Reading a nanobody interface with an excisionase

The starting design is a 120-residue nanobody that lays its CDR3 loop across helices and a strand of its target, an excisionase from Comamonadaceae.

Target sequence: MIEEAFDAFARSVAAHVACEISPCPVYLAPDRFVTIKLHAAVSGYSEAAIRSKIKEGVWSEGREYVRAPDGHVFIDREGVQRWLVRGS

Starting design: QVQLVESGGGLVQAGGSLRLSCAASGFTLSDVTVNWFRRAPGKEREFVAAIQEGGKRTFYTDSVQGRFTISRDHAKNTVSLQMNSLRPEDTAVYYCAAYEEDDDELYSYWGQGTRVTVSA

Computed backbone of the complex, before any changes:
Amino acid sequence: MIEEAFDAFARSVAAHVACEISPCPVYLAPDRFVTIKLHAAVSGYSEAAIRSKIKEGVWSEGREYVRAPDGHVFIDREGVQRWLVRGS
Amino acid sequence: QVQLVESGGGLVQAGGSLRLSCAASGFTLSDVTVNWFRRAPGKEREFVAAIQEGGKRTFYTDSVQGRFTISRDHAKNTVSLQMNSLRPEDTAVYYCAAYEEDDDELYSYWGQGTRVTVSA
């Protein structure tokens, strides 16, 4: 328990030092609501596949996506996750 | 500038028919996918039917398959939903929505809705 915590701390320190010496990888976590482009980048679905799911009614507003006040469609990542596991 | 207006709602007895219409100003409906959605009292809005841009492919939720027909009228710039064999559970406010693509993103535009009541 104490050794595991110390190991995690040591790995965190090493990562910080590596960033200061050479170009650092950027670790991004997408927000809950993301554009179609961002969802495609992180999910493996193409943008066209995502648009088709919306246009064909496979994904529904309020479940897998929402509409911003300006009309822009955003994907609800939690809703898509629920859809992926539905019935399993 | 973009406006969608639904019409054709009303009160009808079970087994009856209604035809809903969605008219657009500010763009051409044949260039975009148009959906119908409905919201029953106290429930979430649900997908009913879709017609793809170009007017060839249609999609329906299971509960309306075979009873509802979505179609286009290019001359009038409208999309219609013919609803046959209506049931009390079809009671809802019906909305049309149009989807426009811009910069590889998607925008949706919605009408105000038309009320359909199906009495037993």

CDR3 reaches target I36, R51, I54 and the strand from G71 to V73. CDR1 and CDR2 meet target K55 and E56, while framework R45 pairs with target E61. Numbering runs sequentially along each chain and follows no antibody scheme. All structures and binding outcomes here are computed predictions, not measurements.

Each candidate makes one substitution in the incumbent, the best design so far.

Q: Binder L106 nestles among target I36, R51, I54 and V73, sharing a backbone hydrogen bond with V73. In which direction does L106G push predicted binding?

A: Steeply downward, so leucine stays. The variant cannot be placed reliably on the target. Glycine probably leaves a hydrophobic hollow empty and loosens the loop.

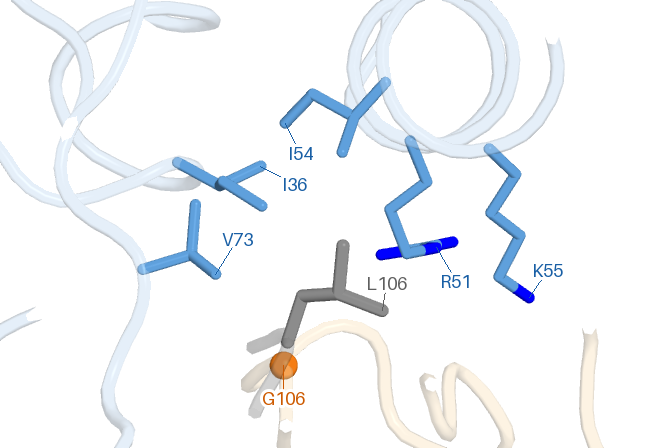
L106G laid onto the incumbent's pose, with the old side chain gray, the new residue orange, and target I36, R51, I54, K55 and V73 blue. In every panel, a dashed line is a polar contact in that particular model; the text follows the consensus of the predictions, so the two can differ.

Q: Binder D103 hydrogen-bonds through its backbone to target K37. If you tried D103E, what would you anticipate?

A: A predicted improvement, and this candidate becomes the incumbent. E103 makes no lasting contact in this model, but neighbouring D104 gains contact with target E47 and a salt bridge to R51. The benefit may be indirect, through a resettling of CDR3.

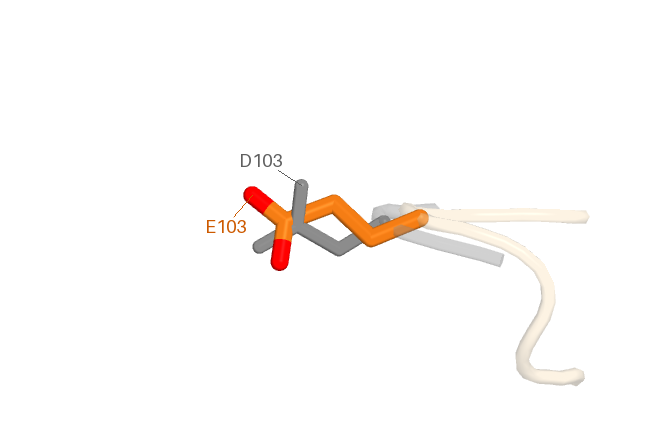
D103E, with no target residue near enough to be drawn.

Q: Binder Y107 lies against target G71 and H72. How does Y107D alter recognition of the target?

A: Predicted recognition worsens greatly, and tyrosine is kept. No dependable binding arrangement emerges. A short, charged side chain is probably a poor replacement for a broad ring covering the strand.

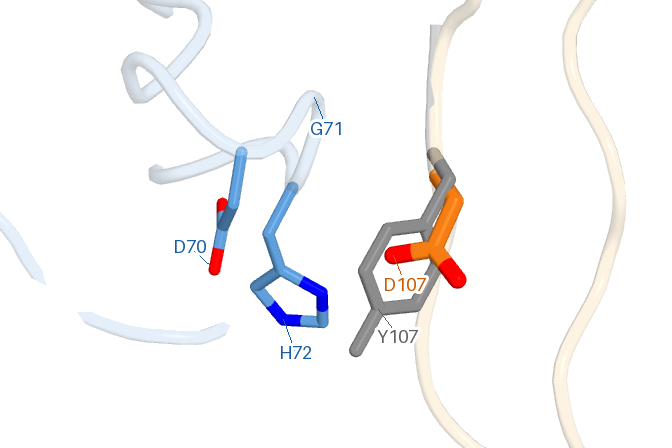
Y107D beside target D70, G71 and H72.

Q: Binder E105 touches target T35, I36 and H72, hydrogen-bonding to H72 and the backbone of I36 and K37. What consequence does E105D have for binding?

A: Modelled binding becomes much weaker, with no trustworthy placement, so E105 remains. Aspartate keeps the charge but is one carbon shorter, which suggests that these bonds depend on reach.

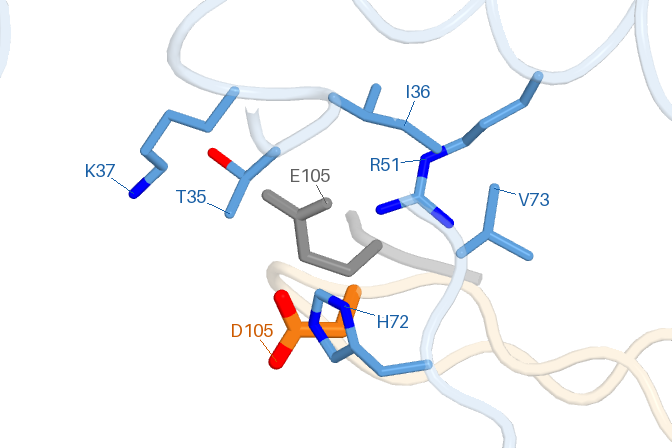
E105D with target T35, I36, K37 and H72.

Q: Binder T33, in CDR1, rests against target K55. How does T33S compare with the incumbent in predicted affinity?

A: It far outperforms the incumbent in the prediction and replaces it, carrying D103E along. Serine still touches K55, while binder N35 gains a hydrogen bond to the backbone of target I54 and framework F37 meets target S60. Losing a methyl group may let this face settle closer.

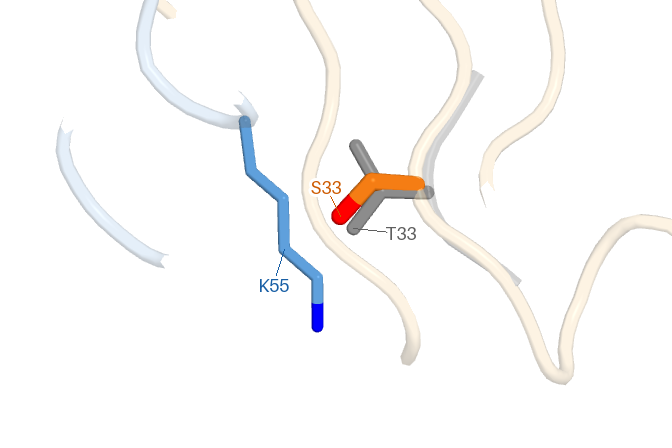
T33S next to target K55.

Q: Binder S108, in CDR3, shares a backbone hydrogen bond with target G71. In which direction does S108H push binding?

A: Sharply downward in the prediction, so serine stays. The model finds no convincing way to seat the variant. The larger ring may crowd the place where the two backbones meet.

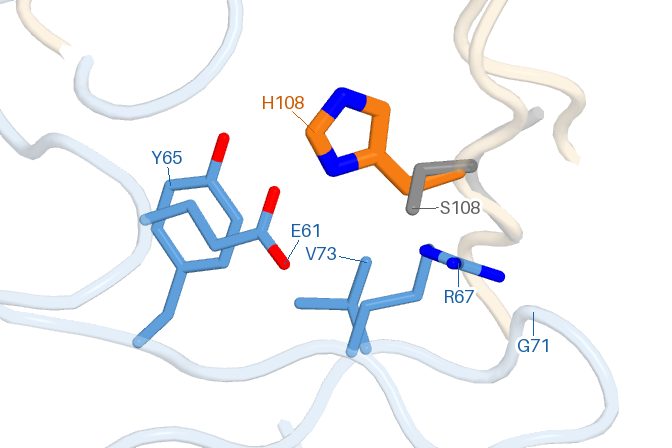
S108H among target E61, Y65, R67, G71 and V73.

Q: Binder N35, in CDR1, now hydrogen-bonds to the backbone of target I54. If you tried N35F, what outcome would you expect?

A: A large predicted decline, and the candidate is dropped. Its position on the target is uncertain. Phenylalanine's side chain cannot supply that hydrogen bond and is probably too bulky for the space.

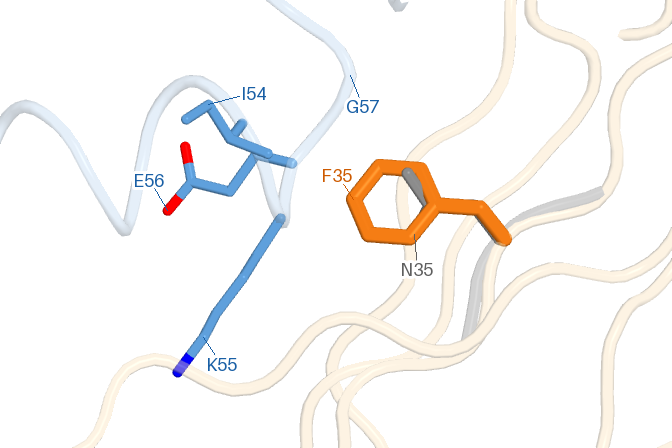
N35F laid onto the incumbent's pose, with target I54, K55, E56 and G57.

Q: Binder F59, in CDR2, leans on target E56. How does F59K alter recognition?

A: Modelled recognition becomes much worse, so F59 is retained. Lysine keeps the contact and adds a salt bridge to E56, but binder N35 moves its bond from target I54 to K55, and binder F37 leaves target S60. An exposed charge pair apparently cannot make up for the lost ring and shifted fit.

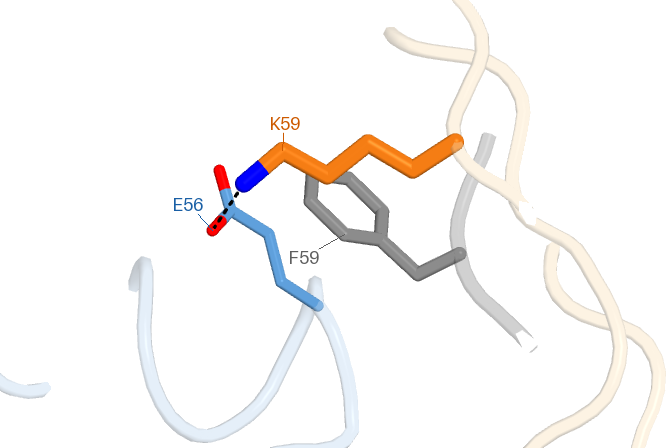
F59K beside target E56.

Q: In the present incumbent, binder Y107 covers target G71 and H72 and also hydrogen-bonds to H72. What consequence does Y107H have?

A: Predicted binding becomes far weaker, and the incumbent stands. Histidine touches G71 and bonds to the backbone of target D70, but loses H72. Binder D104 also loses its salt bridge to target R51. The smaller, more polar ring seems to draw the loop into a poorer position.

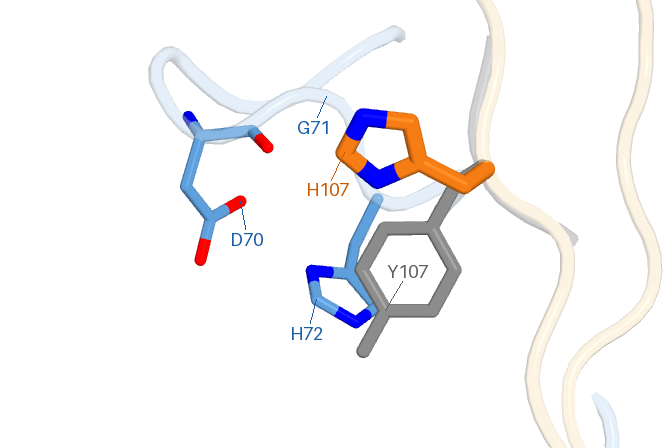
Y107H with target D70, G71 and H72.

Q: Binder Y107 meets target G71 and H72 with a ring that carries a hydroxyl. How does Y107F, which removes the hydroxyl, compare with the incumbent?

A: It matches the incumbent closely in predicted affinity and is not adopted. Phenylalanine touches both residues without the hydrogen bond, suggesting that the large, mostly nonpolar ring is what counts.

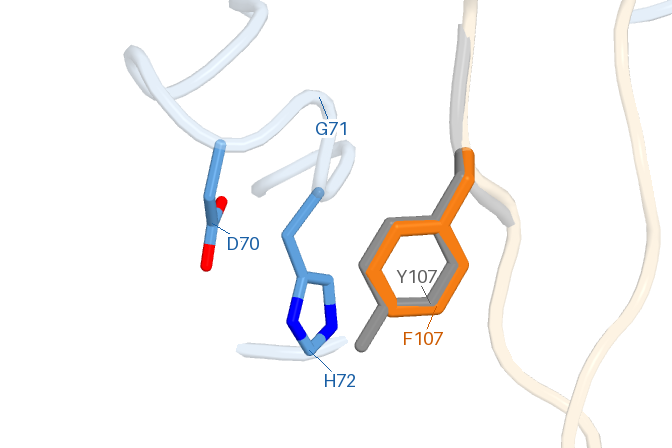
Y107F against target D70, G71 and H72.

Q: Binder E105 bonds to target H72 and the backbone of I36 and K37. In which direction does E105Y push binding?

A: Far downward in the model, which yields no reliable complex, so glutamate stays. Taken with E105D, this suggests that the site needs a carboxylate held at just the glutamate distance.

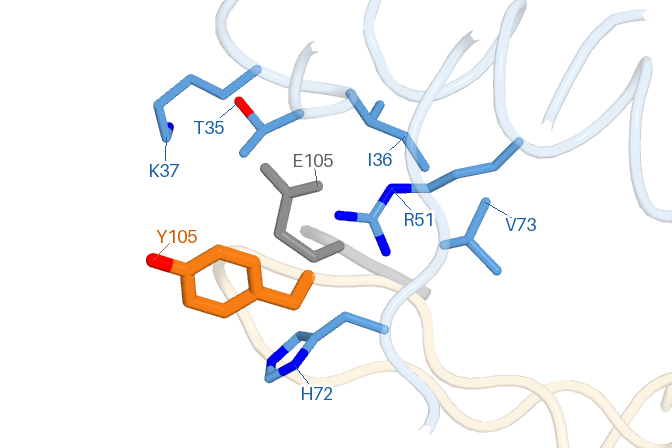
E105Y near target T35, I36, K37 and H72.

Q: Binder S108 holds target G71 backbone to backbone. If you tried S108Y, what would you anticipate?

A: A steep predicted decline, leaving serine in place. Tyrosine keeps that bond and adds contacts with target E61, Y65 and R67, yet binder N35 loses its bond to target I54 and binder F37 parts from target S60. As with histidine, bulk here probably disturbs the wider fit.

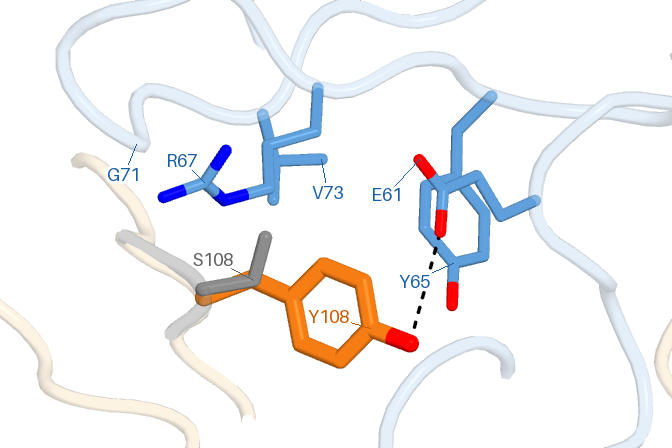
S108Y among target E61, Y65, R67, G71 and V73.

Q: Binder L106 fills the space between target I36, R51, I54 and V73. How does L106I alter recognition?

A: Predicted recognition worsens greatly, and leucine is kept. Isoleucine retains the other partners but misses I54, and binder N35 loses its bond there too. New backbone bonds from CDR3 to R51 do not compensate. The hollow appears to need leucine's shape as well as its hydrophobicity.

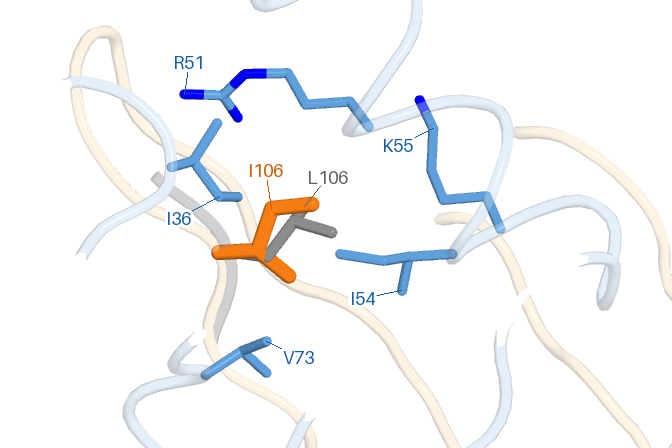
L106I with target I36, R51, I54, K55 and V73.

Q: Binder D104 forms salt bridges with target K37 and R51, bonds to R51 through its backbone, and touches the like-charged target E47. What consequence does D104Q have?

A: Essentially none for predicted binding, so the incumbent stays. Glutamine touches K37 and E47, keeps the backbone bond and adds a hydrogen bond to R51, while binder F37 loses target S60. Giving up the salt bridges may be offset by relief from repulsion.

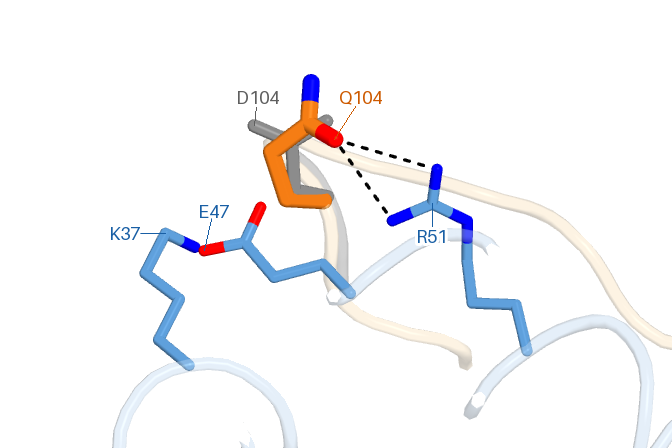
D104Q beside target K37, E47 and R51.

Q: Binder S33 sits against target K55. How does S33D compare with the incumbent?

A: It falls far short in predicted affinity and is set aside. Aspartate forms a salt bridge with K55, but binder E53 loses its own, and the N35 and F37 contacts that arrived with serine vanish. The larger, charged group probably competes for the lysine and hinders close approach.

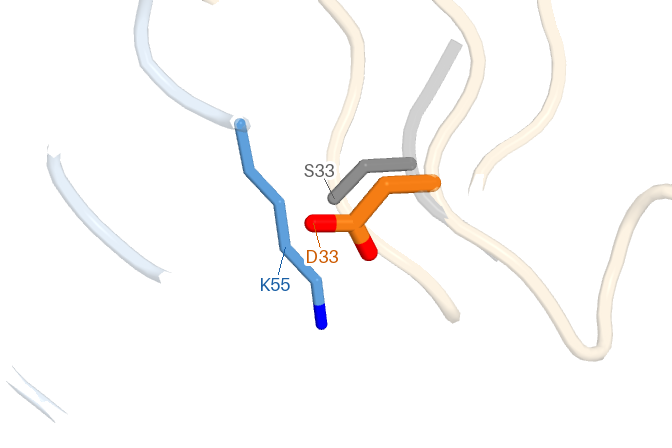
S33D next to target K55.

Q: Binder D104 lies among the charges of target K37, E47 and R51. In which direction does D104Y push binding?

A: Strongly downward, by prediction, and the incumbent is unchanged. The variant has no well-defined placement. Since glutamine is tolerated, the bulky, rigid ring is a likelier cause than the lost charge.

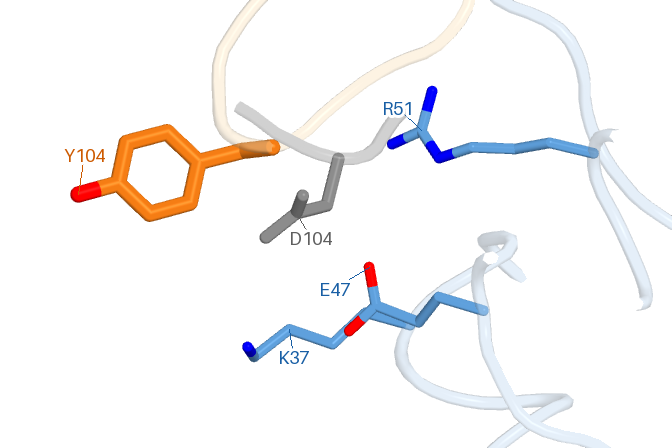
D104Y with target K37, E47 and R51.

Q: Binder D104 engages target K37 and R51 by charge, and R51 by its backbone too. If you tried D104G, what would you expect?

A: A predicted improvement, and D104G joins D103E and T33S in the incumbent. Glycine keeps only the backbone bond to R51, so the contacts alone do not explain the gain. It may ease crowding and repulsion near target E47, or let the loop turn more comfortably.

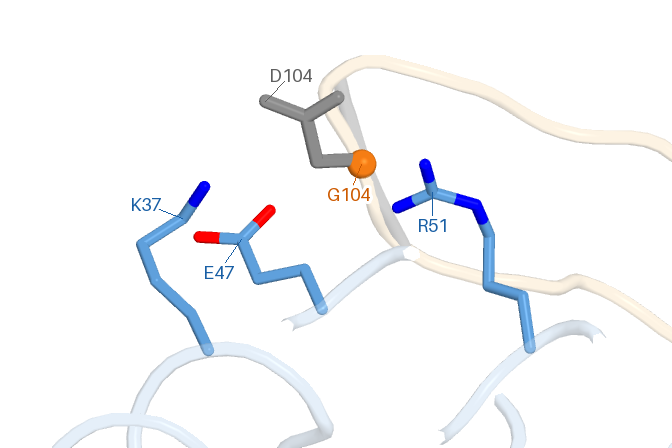
D104G near target K37, E47 and R51.

Q: Binder Y99, in CDR3, presses against target I54 and Y65 and hydrogen-bonds to Y65. How does Y99F alter recognition?

A: Predicted recognition is about the same, and tyrosine is kept. The ring still touches both residues, although the bond to Y65 and binder N35's bond to I54 disappear. The ring probably does most of the work.

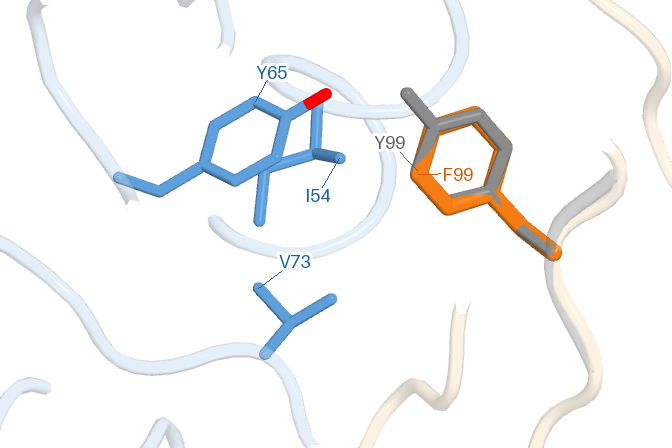
Y99F beside target I54, Y65 and V73.

The best design of the series is T33S+D103E+D104G. It is predicted to bind far better than the start, and its interface is modelled with confidence.

Final design: QVQLVESGGGLVQAGGSLRLSCAASGFTLSDVSVNWFRRAPGKEREFVAAIQEGGKRTFYTDSVQGRFTISRDHAKNTVSLQMNSLRPEDTAVYYCAAYEEDEGELYSYWGQGTRVTVSA

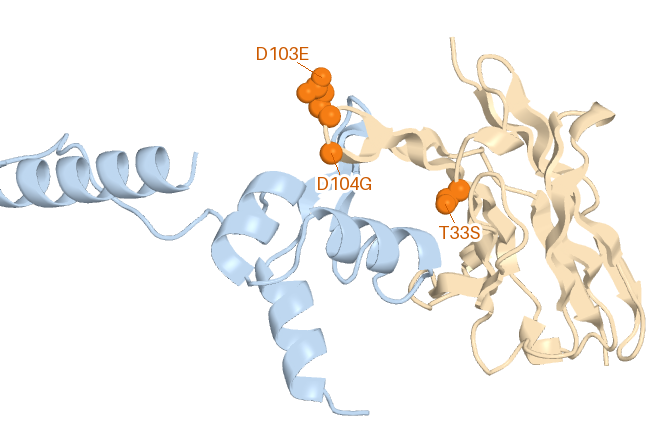
The whole final complex, with the target pale blue, the binder pale orange and T33S+D103E+D104G as orange spheres.

For this target, the predictions favor a closely fitted CDR3 stretch from binder position 105 to 108. They call for glutamate at 105 to reach the backbone of target I36 and K37, and leucine at 106 to sit between target I36, I54 and V73. Tyrosine or phenylalanine suits 107, over target G71 and H72, and a small serine suits 108, where the backbones pair.

Around that core, they favor serine at binder position 33, asparagine over a bulky ring at 35, phenylalanine over lysine at 59, and either tyrosine or phenylalanine at 99. Glutamate is preferred at 103 and glycine at 104, both meeting the target through their backbones in the final model.

The predictions argue against large rings at 35, 104, 105 and 108, against shortening 105 or reshaping 106, and against smaller polar residues at 107. They also discourage adding a charge at 33 or 59 merely because an opposite charge lies nearby, since both new salt bridges come with lost contacts elsewhere and much weaker predicted binding.